Substitutions in a nanobody against a DsrH family protein

The target was a DsrH family protein from Methanothrix: MGPVVFLVDSPPYSYERAFGALNAAAVCLPIGSAVALYADGVYLALADQRGHLAGLLYAYPEIDVFAHEPSMAERGLLSCDLLDRVEMLDDLEFVERIKSFRAMVVM

The starting nanobody, numbered sequentially like the target, was: QVQLQESGGGLVQAGGSLRLSCAASGRDLDLYIMGWFRQAPGKEREFVAAIYWRSGNTKYVDSVKGRFTISRDNSKNTVYLEMNSLKPEDTAVYYCGAADIAVYNTRLPEGYDYWGQGTQVTVSS

Predicted starting complex, target first:
Amino acid sequence: MGPVVFLVDSPPYSYERAFGALNAAAVCLPIGSAVALYADGVYLALADQRGHLAGLLYAYPEIDVFAHEPSMAERGLLSCDLLDRVEMLDDLEFVERIKSFRAMVVM
Amino acid sequence: QVQLQESGGGLVQAGGSLRLSCAASGRDLDLYIMGWFRQAPGKEREFVAAIYWRSGNTKYVDSVKGRFTISRDNSKNTVYLEMNSLKPEDTAVYYCGAADIAVYNTRLPEGYDYWGQGTQVTVSS
Repeated sequence: MGPVVFLVDSPPYSYERAFGALNAAAVCLPIGSAVALYADGVYLALADQRGHLAGLLYAYPEIDVFAHEPSMAERGLLSCDLLDRVEMLDDLEFVERIKSFRAMVVM
Repeated sequence: QVQLQESGGGLVQAGGSLRLSCAASGRDLDLYIMGWFRQAPGKEREFVAAIYWRSGNTKYVDSVKGRFTISRDNSKNTVYLEMNSLKPEDTAVYYCGAADIAVYNTRLPEGYDYWGQGTQVTVSS
């Protein structure tokens, strides 16, 4: 089984959805995992100071989290504070990073 | 196909500064990630910092945030690591690495296809 990217492409209406994506990535660390934020999922990139999400990210520094910059720009988020762990990638970089994963799971 | 040469290491007192350079040659780096890793005696090679060549987007290990700065100069095909407020714990051989952007984890040395020979940084107390 190759590496898996967990794509978050809708807004996290509840804590459970955001927690689920990060926890699934953590469970998949032995085969390689990352979290990709696209479309409305980019709202997860904001520094919201929710303890459980921040704690999970700090517990698993090996999980790359990257966000689609055009999705951020379209939503006016480029000037906002982002979580430290989030890499903001342009359209080409985002697509090319996704290609490194064997599978994509939409959360 | 990518050749990397580090320079700028040396002996420095705690609290001092050093600037490491990594000259790259062999191909266009547009869709590459350039990284600095370090290896202390008896330890595994660990991630320090990385930069996406195209966007200039950077990332750092927590222990160096606010002290180290990675940057690149397109005209010289060179990556830099500006190291300030150095501590004895920063003593290691520092390696420059290059990875195709289609790497699944930018913090793991296994994702990097090309490496320099390393440069020694020694921080005395």

Every structure and effect described here came from a computer model's assessment of the interface, not from measurement.

Round 1. Glycine in place of Ala102 and tryptophan in place of Tyr104, both in the binder's CDR3, made predicted binding stronger. Tryptophan kept tyrosine's contacts with target Pro3, Gly32 and Phe101 and also lay against Ser100, where alanine had rested. The larger ring may have covered this patch better, though its effect could not be separated from glycine's. This design became the reference for the next comparison.

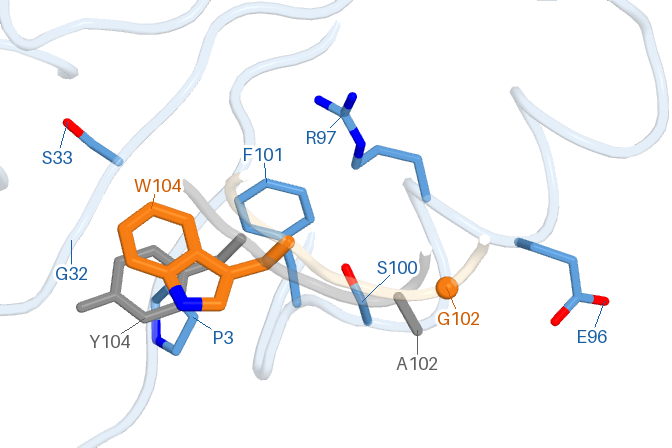
Tryptophan in place of Tyr104 and glycine in place of Ala102, with old side chains gray, new ones orange, and target residues including Pro3, Gly32, Ser100 and Phe101 blue. Each close-up shows one of several predicted models, with close polar atoms joined by dashes; only those that persist from model to model count as bonds in the text.

Round 2. Tyrosines in place of Ser55 in CDR2 and Asn105 in CDR3: a large predicted impairment. The original residues had hydrogen-bonded to target Glu93 and Asp64, respectively. Bulky rings may have crowded these polar sites, but the variant could not be placed reliably on the target, and the reference stayed.

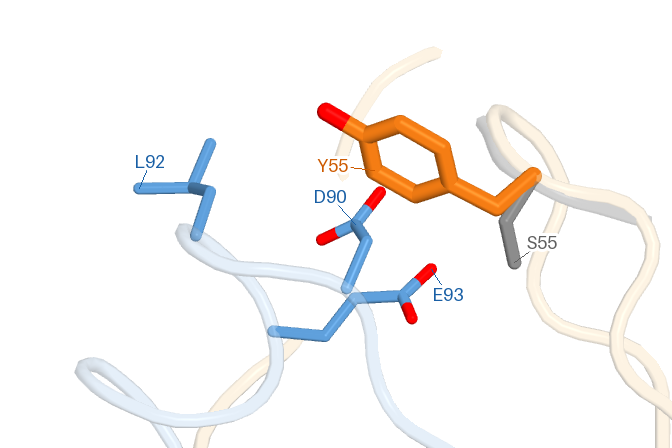
Tyrosine in place of Ser55, overlaid on the reference pose near target Asp90, Leu92 and Glu93.

Round 3. I judged tryptophan in place of Tyr52 with aspartate in place of Asn57, both in CDR2, a heavy loser for predicted binding. Tyrosine had touched target Leu89 and Glu93 and hydrogen-bonded to Arg97, while asparagine had bonded to target Glu69 and the Met88 backbone. Aspartate might have been repelled by Glu69, although no dependable pose emerged to show it. Neither substitution was kept.

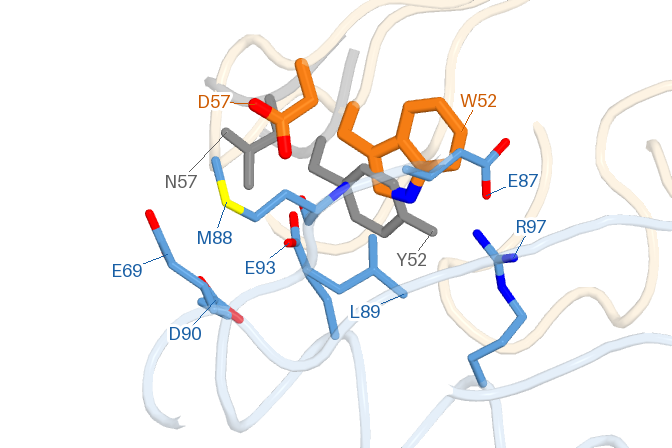
Tryptophan in place of Tyr52 and aspartate in place of Asn57, near target Glu69, Met88, Leu89 and Arg97.

Round 4. Glycine in place of Ser55 in CDR2 and threonine in place of Arg107 in CDR3 made predicted binding much weaker. They removed the hydroxyl that bonded to target Glu93 and the positive charge that paired with target Asp64. Either loss could have mattered, and the variant's position was uncertain. The reference held.

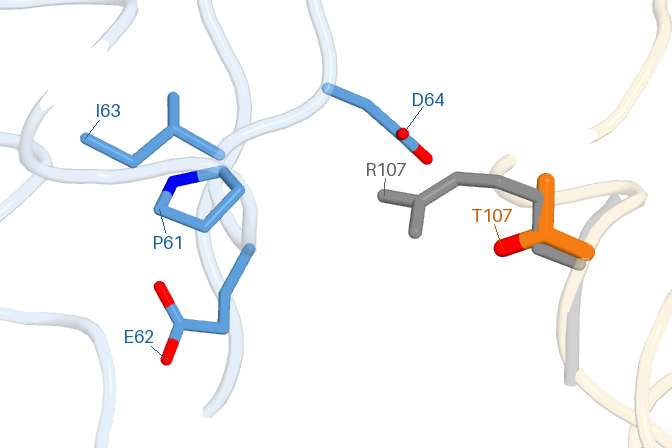
Threonine in place of Arg107, overlaid on the reference pose beside target Pro61 through Asp64.

Round 5. Leucine in place of Thr106 and lysine in place of Arg107, both in CDR3: a predicted improvement. Lysine preserved the salt bridge to target Asp64 but lacked arginine's bond to the Glu62 backbone, and leucine, like threonine, only grazed the target. Elsewhere, binder Lys59 gained a salt bridge to target Glu87, while binder Tyr52 and Asn105 lost hydrogen bonds. These mixed changes did not clearly explain the gain. Both substitutions entered the reference.

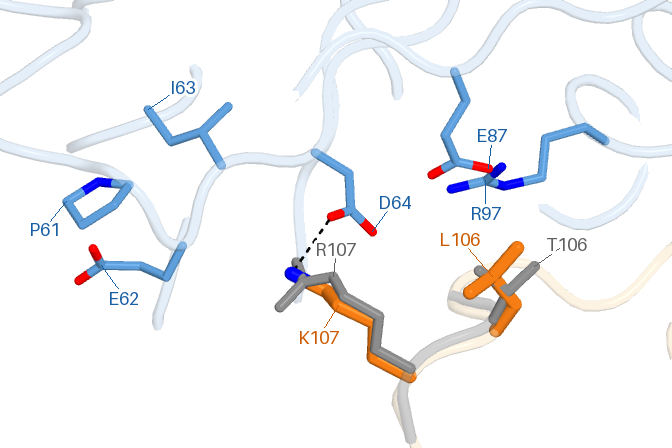
Lysine in place of Arg107 and leucine in place of Thr106, near target Glu62, Asp64 and Glu87.

Round 6. I rated leucine in place of Ile101 with serine in place of Asn105, both in CDR3, a winner for modelled binding. Leucine lay against target Leu92, Glu93 and Glu96, as isoleucine had, and serine hydrogen-bonded to target Asp64, which asparagine had only brushed in the reference. Binder Tyr52 and Lys107 also picked up bonds to target Arg97 and the Glu62 backbone, suggesting a better seated interface. This became the reference.

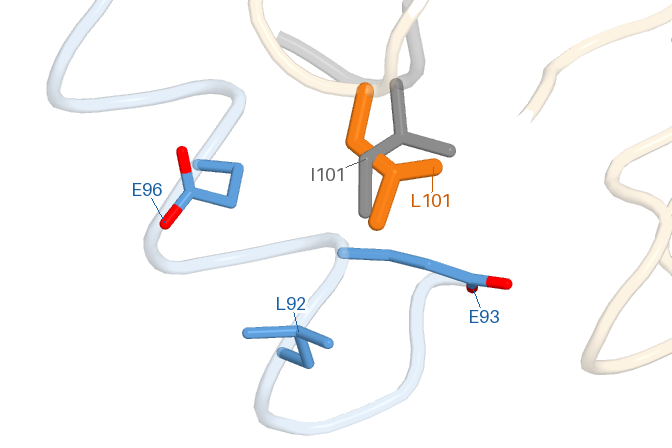
Leucine in place of Ile101, beside target Leu92, Glu93 and Glu96.

Round 7. Arginine in place of Trp104 and histidine in place of Lys107, both in CDR3, made computed binding far weaker. Arginine still reached target Pro3, Ser100 and Phe101, but the backbone hydrogen bonds to Arg97 and Ser100 disappeared. Histidine, shorter and mostly uncharged, gave up the salt bridge to target Asp64. Two anchors seemed to have loosened together, and the pair was dropped.

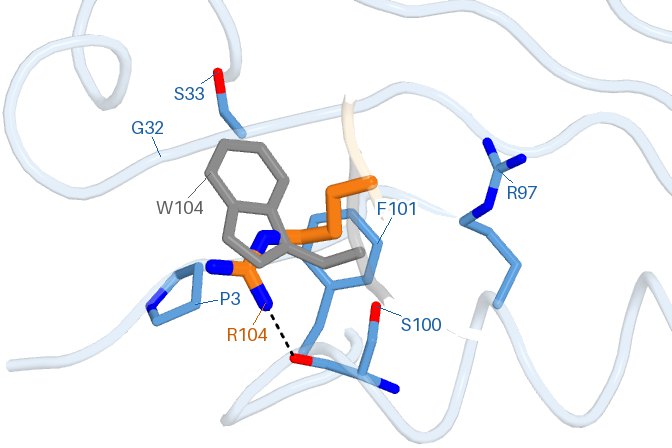
Arginine in place of Trp104, near target Pro3, Gly32, Arg97, Ser100 and Phe101.

Round 8. Leucine in place of Asn57 in CDR2 and arginine in place of Lys107 in CDR3: a severe predicted impairment, with no trustworthy pose. Leucine's side chain could not reproduce asparagine's hydrogen bonds to target Glu69 and Met88. Since arginine had paired with target Asp64 in earlier references, leucine was the likelier cause, though it was not tested alone. The reference was unchanged.

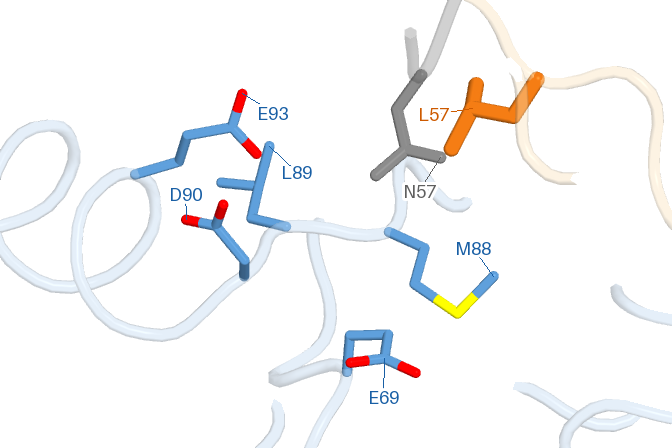
Leucine in place of Asn57, near target Glu69, Met88 and Leu89.

Round 9. I counted proline in place of Trp104 with arginine in place of Lys107, both in CDR3, a loser by a wide margin for predicted binding. Arginine maintained the salt bridge to target Asp64, whereas proline lost tryptophan's contacts with target Pro3, Gly32 and Phe101. Its small ring probably could not span that patch. Binder Asn57 also lost its bond to target Glu69, and the variant was set aside.

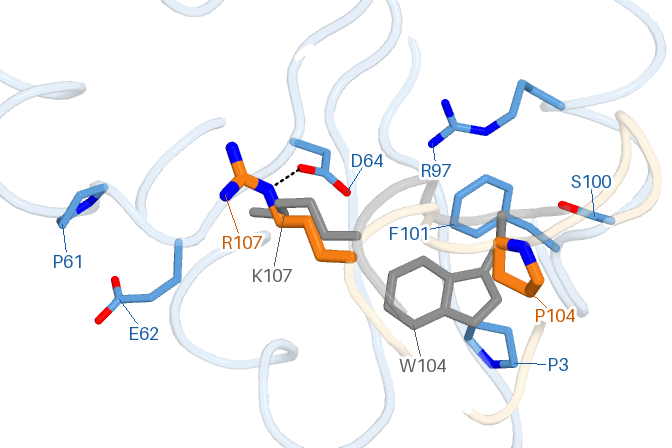
Proline in place of Trp104 and arginine in place of Lys107, near target Pro3, Asp64, Ser100 and Phe101.

Round 10. Isoleucine in place of Leu31 in CDR1 and proline in place of Gly102 in CDR3 made expected binding much weaker. Isoleucine lost a faint contact with target Leu92. Proline pressed against target Glu96, but its binder neighbour Leu101 came away from target Leu92 and Glu93, perhaps because a rigid residue had replaced a flexible one. Neither was retained.

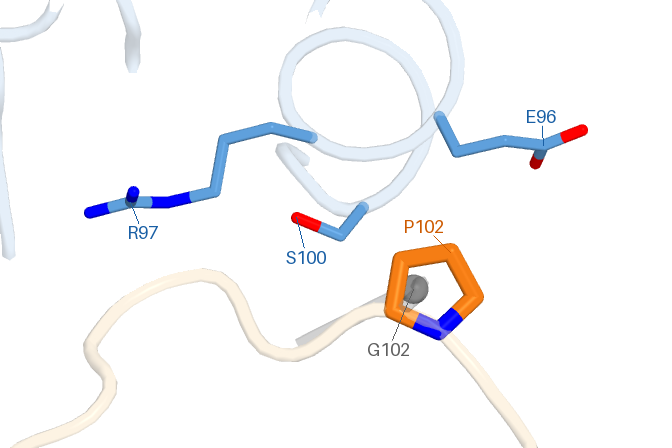
Proline in place of Gly102, beside target Glu96, Arg97 and Ser100.

Round 11. Methionine in place of Leu31 in CDR1 and alanine in place of Val103 in CDR3: a predicted impairment. Methionine made fuller contact with target Leu92, but alanine lost valine's backbone hydrogen bond to target Arg97, and binder Lys59 lost its salt bridge to target Glu87. The added packing apparently did not make up for these losses, so the reference stood.

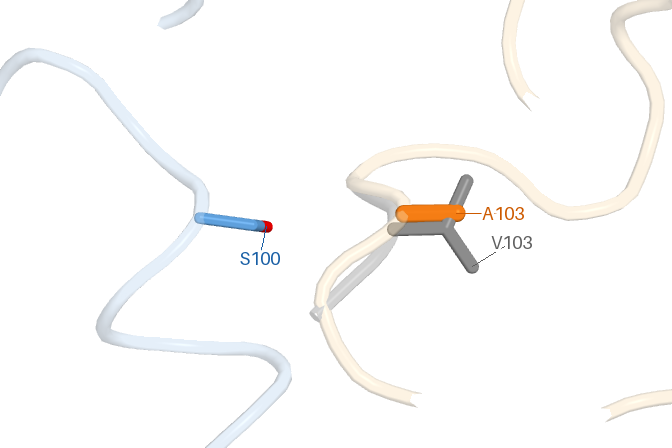
Alanine in place of Val103, beside target Ser100.

Round 12. I called alanine in place of Leu31 in CDR1 with arginine in place of Asn57 in CDR2 about neutral for predicted binding. Alanine gave up only a glancing contact with target Leu92. Arginine stayed against target Met88 and exchanged asparagine's hydrogen bonds for a salt bridge to target Glu69, plausibly an even trade. The pair was not carried forward.

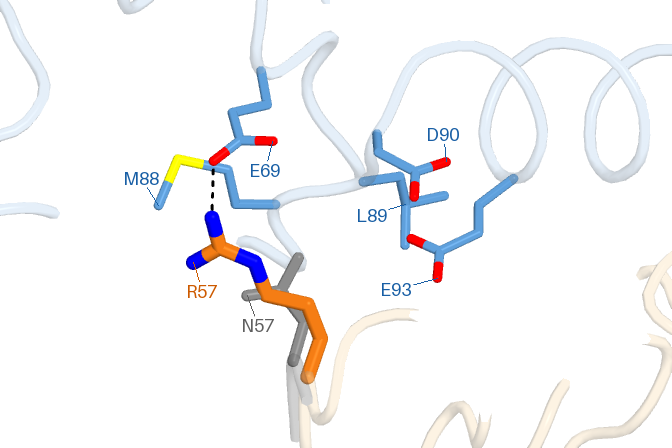
Arginine in place of Asn57, near target Glu69 and Met88.

Round 13. Aspartate in place of Asn57 in CDR2 and isoleucine in place of Leu101 in CDR3 made modelled binding far weaker, leaving the pose unresolved. Isoleucine had previously fitted against target Leu92, Glu93 and Glu96. As in round 3, suspicion therefore fell on a negative charge facing target Glu69. The reference remained.

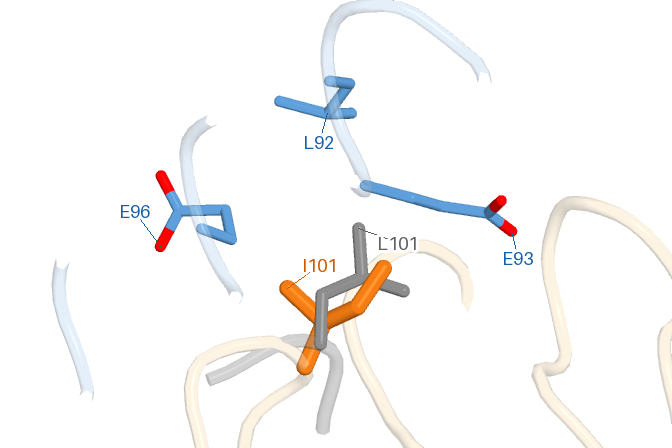
Isoleucine in place of Leu101, near target Leu92, Glu93 and Glu96.

Round 14. Valine in place of Leu101 and leucine in place of Val103, both in CDR3: a large computed impairment. Binder position 103 kept its backbone bond to target Arg97, but the shorter Val101 reached only target Glu96, losing Leu92 and Glu93. Reduced coverage of this helix was a plausible cause, although extra bulk at 103 could have contributed. Both were discarded.

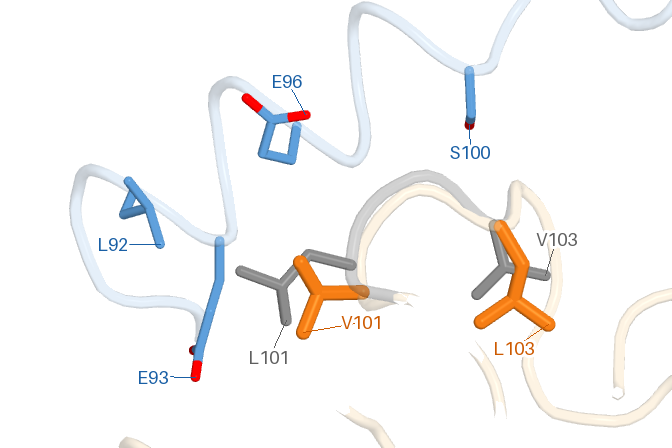
Valine in place of Leu101 and leucine in place of Val103, near target Leu92, Glu93, Glu96 and Ser100.

Round 15. I judged phenylalanine in place of Tyr52 in CDR2 with valine in place of Lys107 in CDR3 a heavy loser for expected binding. Phenylalanine lacked the hydroxyl for bonding to target Arg97, and valine had no charge to offer target Asp64. Without a credible pose, these remained possible explanations only. The reference held.

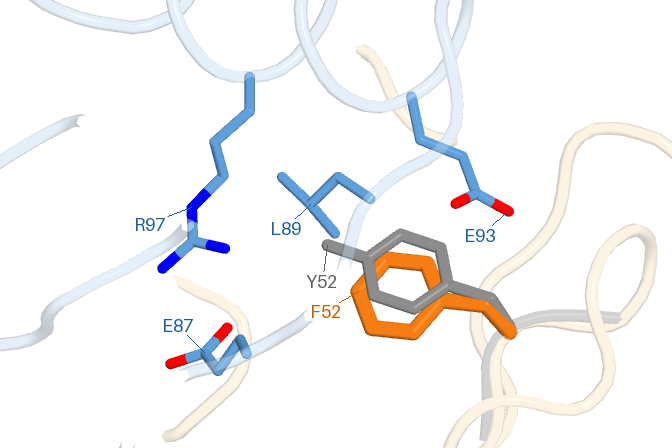
Phenylalanine in place of Tyr52, overlaid on the reference pose near target Glu87, Leu89, Glu93 and Arg97.

Round 16. Phenylalanine in place of Tyr52 in CDR2 and methionine in place of Leu101 in CDR3 made predicted binding much weaker, again without a reliable pose. A second setback with phenylalanine pointed toward tyrosine's hydroxyl, although round 5 had improved while losing its bond to target Arg97. Flexible methionine might also have fitted target Leu92, Glu93 and Glu96 less well than leucine. Neither was adopted.

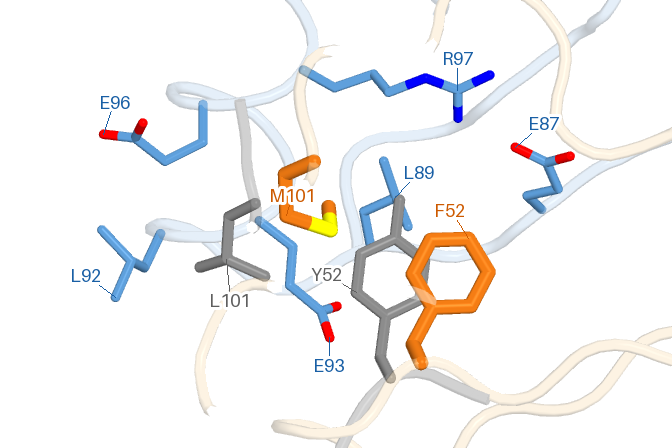
Methionine in place of Leu101 and phenylalanine in place of Tyr52, near target Leu89, Leu92, Glu93, Glu96 and Arg97.

The best design overall was the reference established in round 6: QVQLQESGGGLVQAGGSLRLSCAASGRDLDLYIMGWFRQAPGKEREFVAAIYWRSGNTKYVDSVKGRFTISRDNSKNTVYLEMNSLKPEDTAVYYCGAADLGVWSLKLPEGYDYWGQGTQVTVSS

It carried Leu101, Gly102, Trp104, Ser105, Leu106 and Lys107, all in CDR3, and was predicted to bind far better than the start, with a confidently modelled interface.

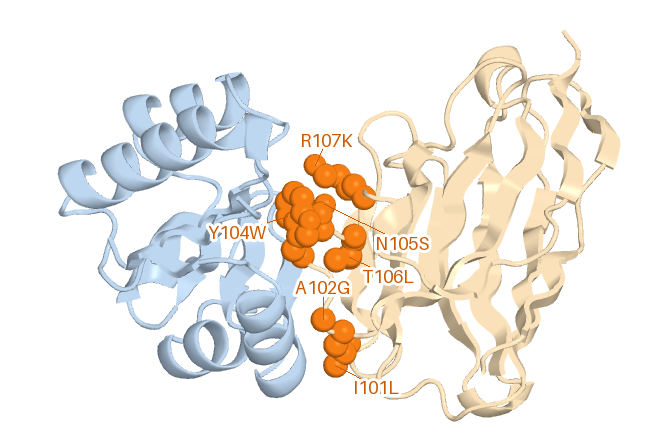
The final complex, with the target pale blue, the binder pale orange and side chains that differ from the start as orange spheres.

In the binder's CDR3, the predictions favored a large aromatic at 104 over target Pro3, Gly32, Ser100 and Phe101, and leucine at 101 against target Leu92, Glu93 and Glu96. Flexible Gly102 and Val103 lay between them, with backbone hydrogen bonds tying this stretch to target Arg97 and Ser100. Target Asp64 was best served by a small hydrogen-bond donor at binder position 105 and a positive charge at 107.

In CDR2, they favored tyrosine at 52, serine at 55 and a donor facing target Glu69 at 57, where asparagine was kept and arginine appeared tolerated. Binder Arg54, Lys59 and framework Lys65, never varied, paired with target Asp90, Glu87 and Asp84. Binder positions 31 and 106 made little contact.

The predictions disfavored designs with aspartate or leucine at 57, proline at 102, alanine or leucine at 103, a nonaromatic residue at 104, valine or methionine at 101, tyrosine at 105, no positive charge at 107, or any tested replacement of Tyr52 or Ser55. Because substitutions always came in pairs, each preference for a single position remained an inference.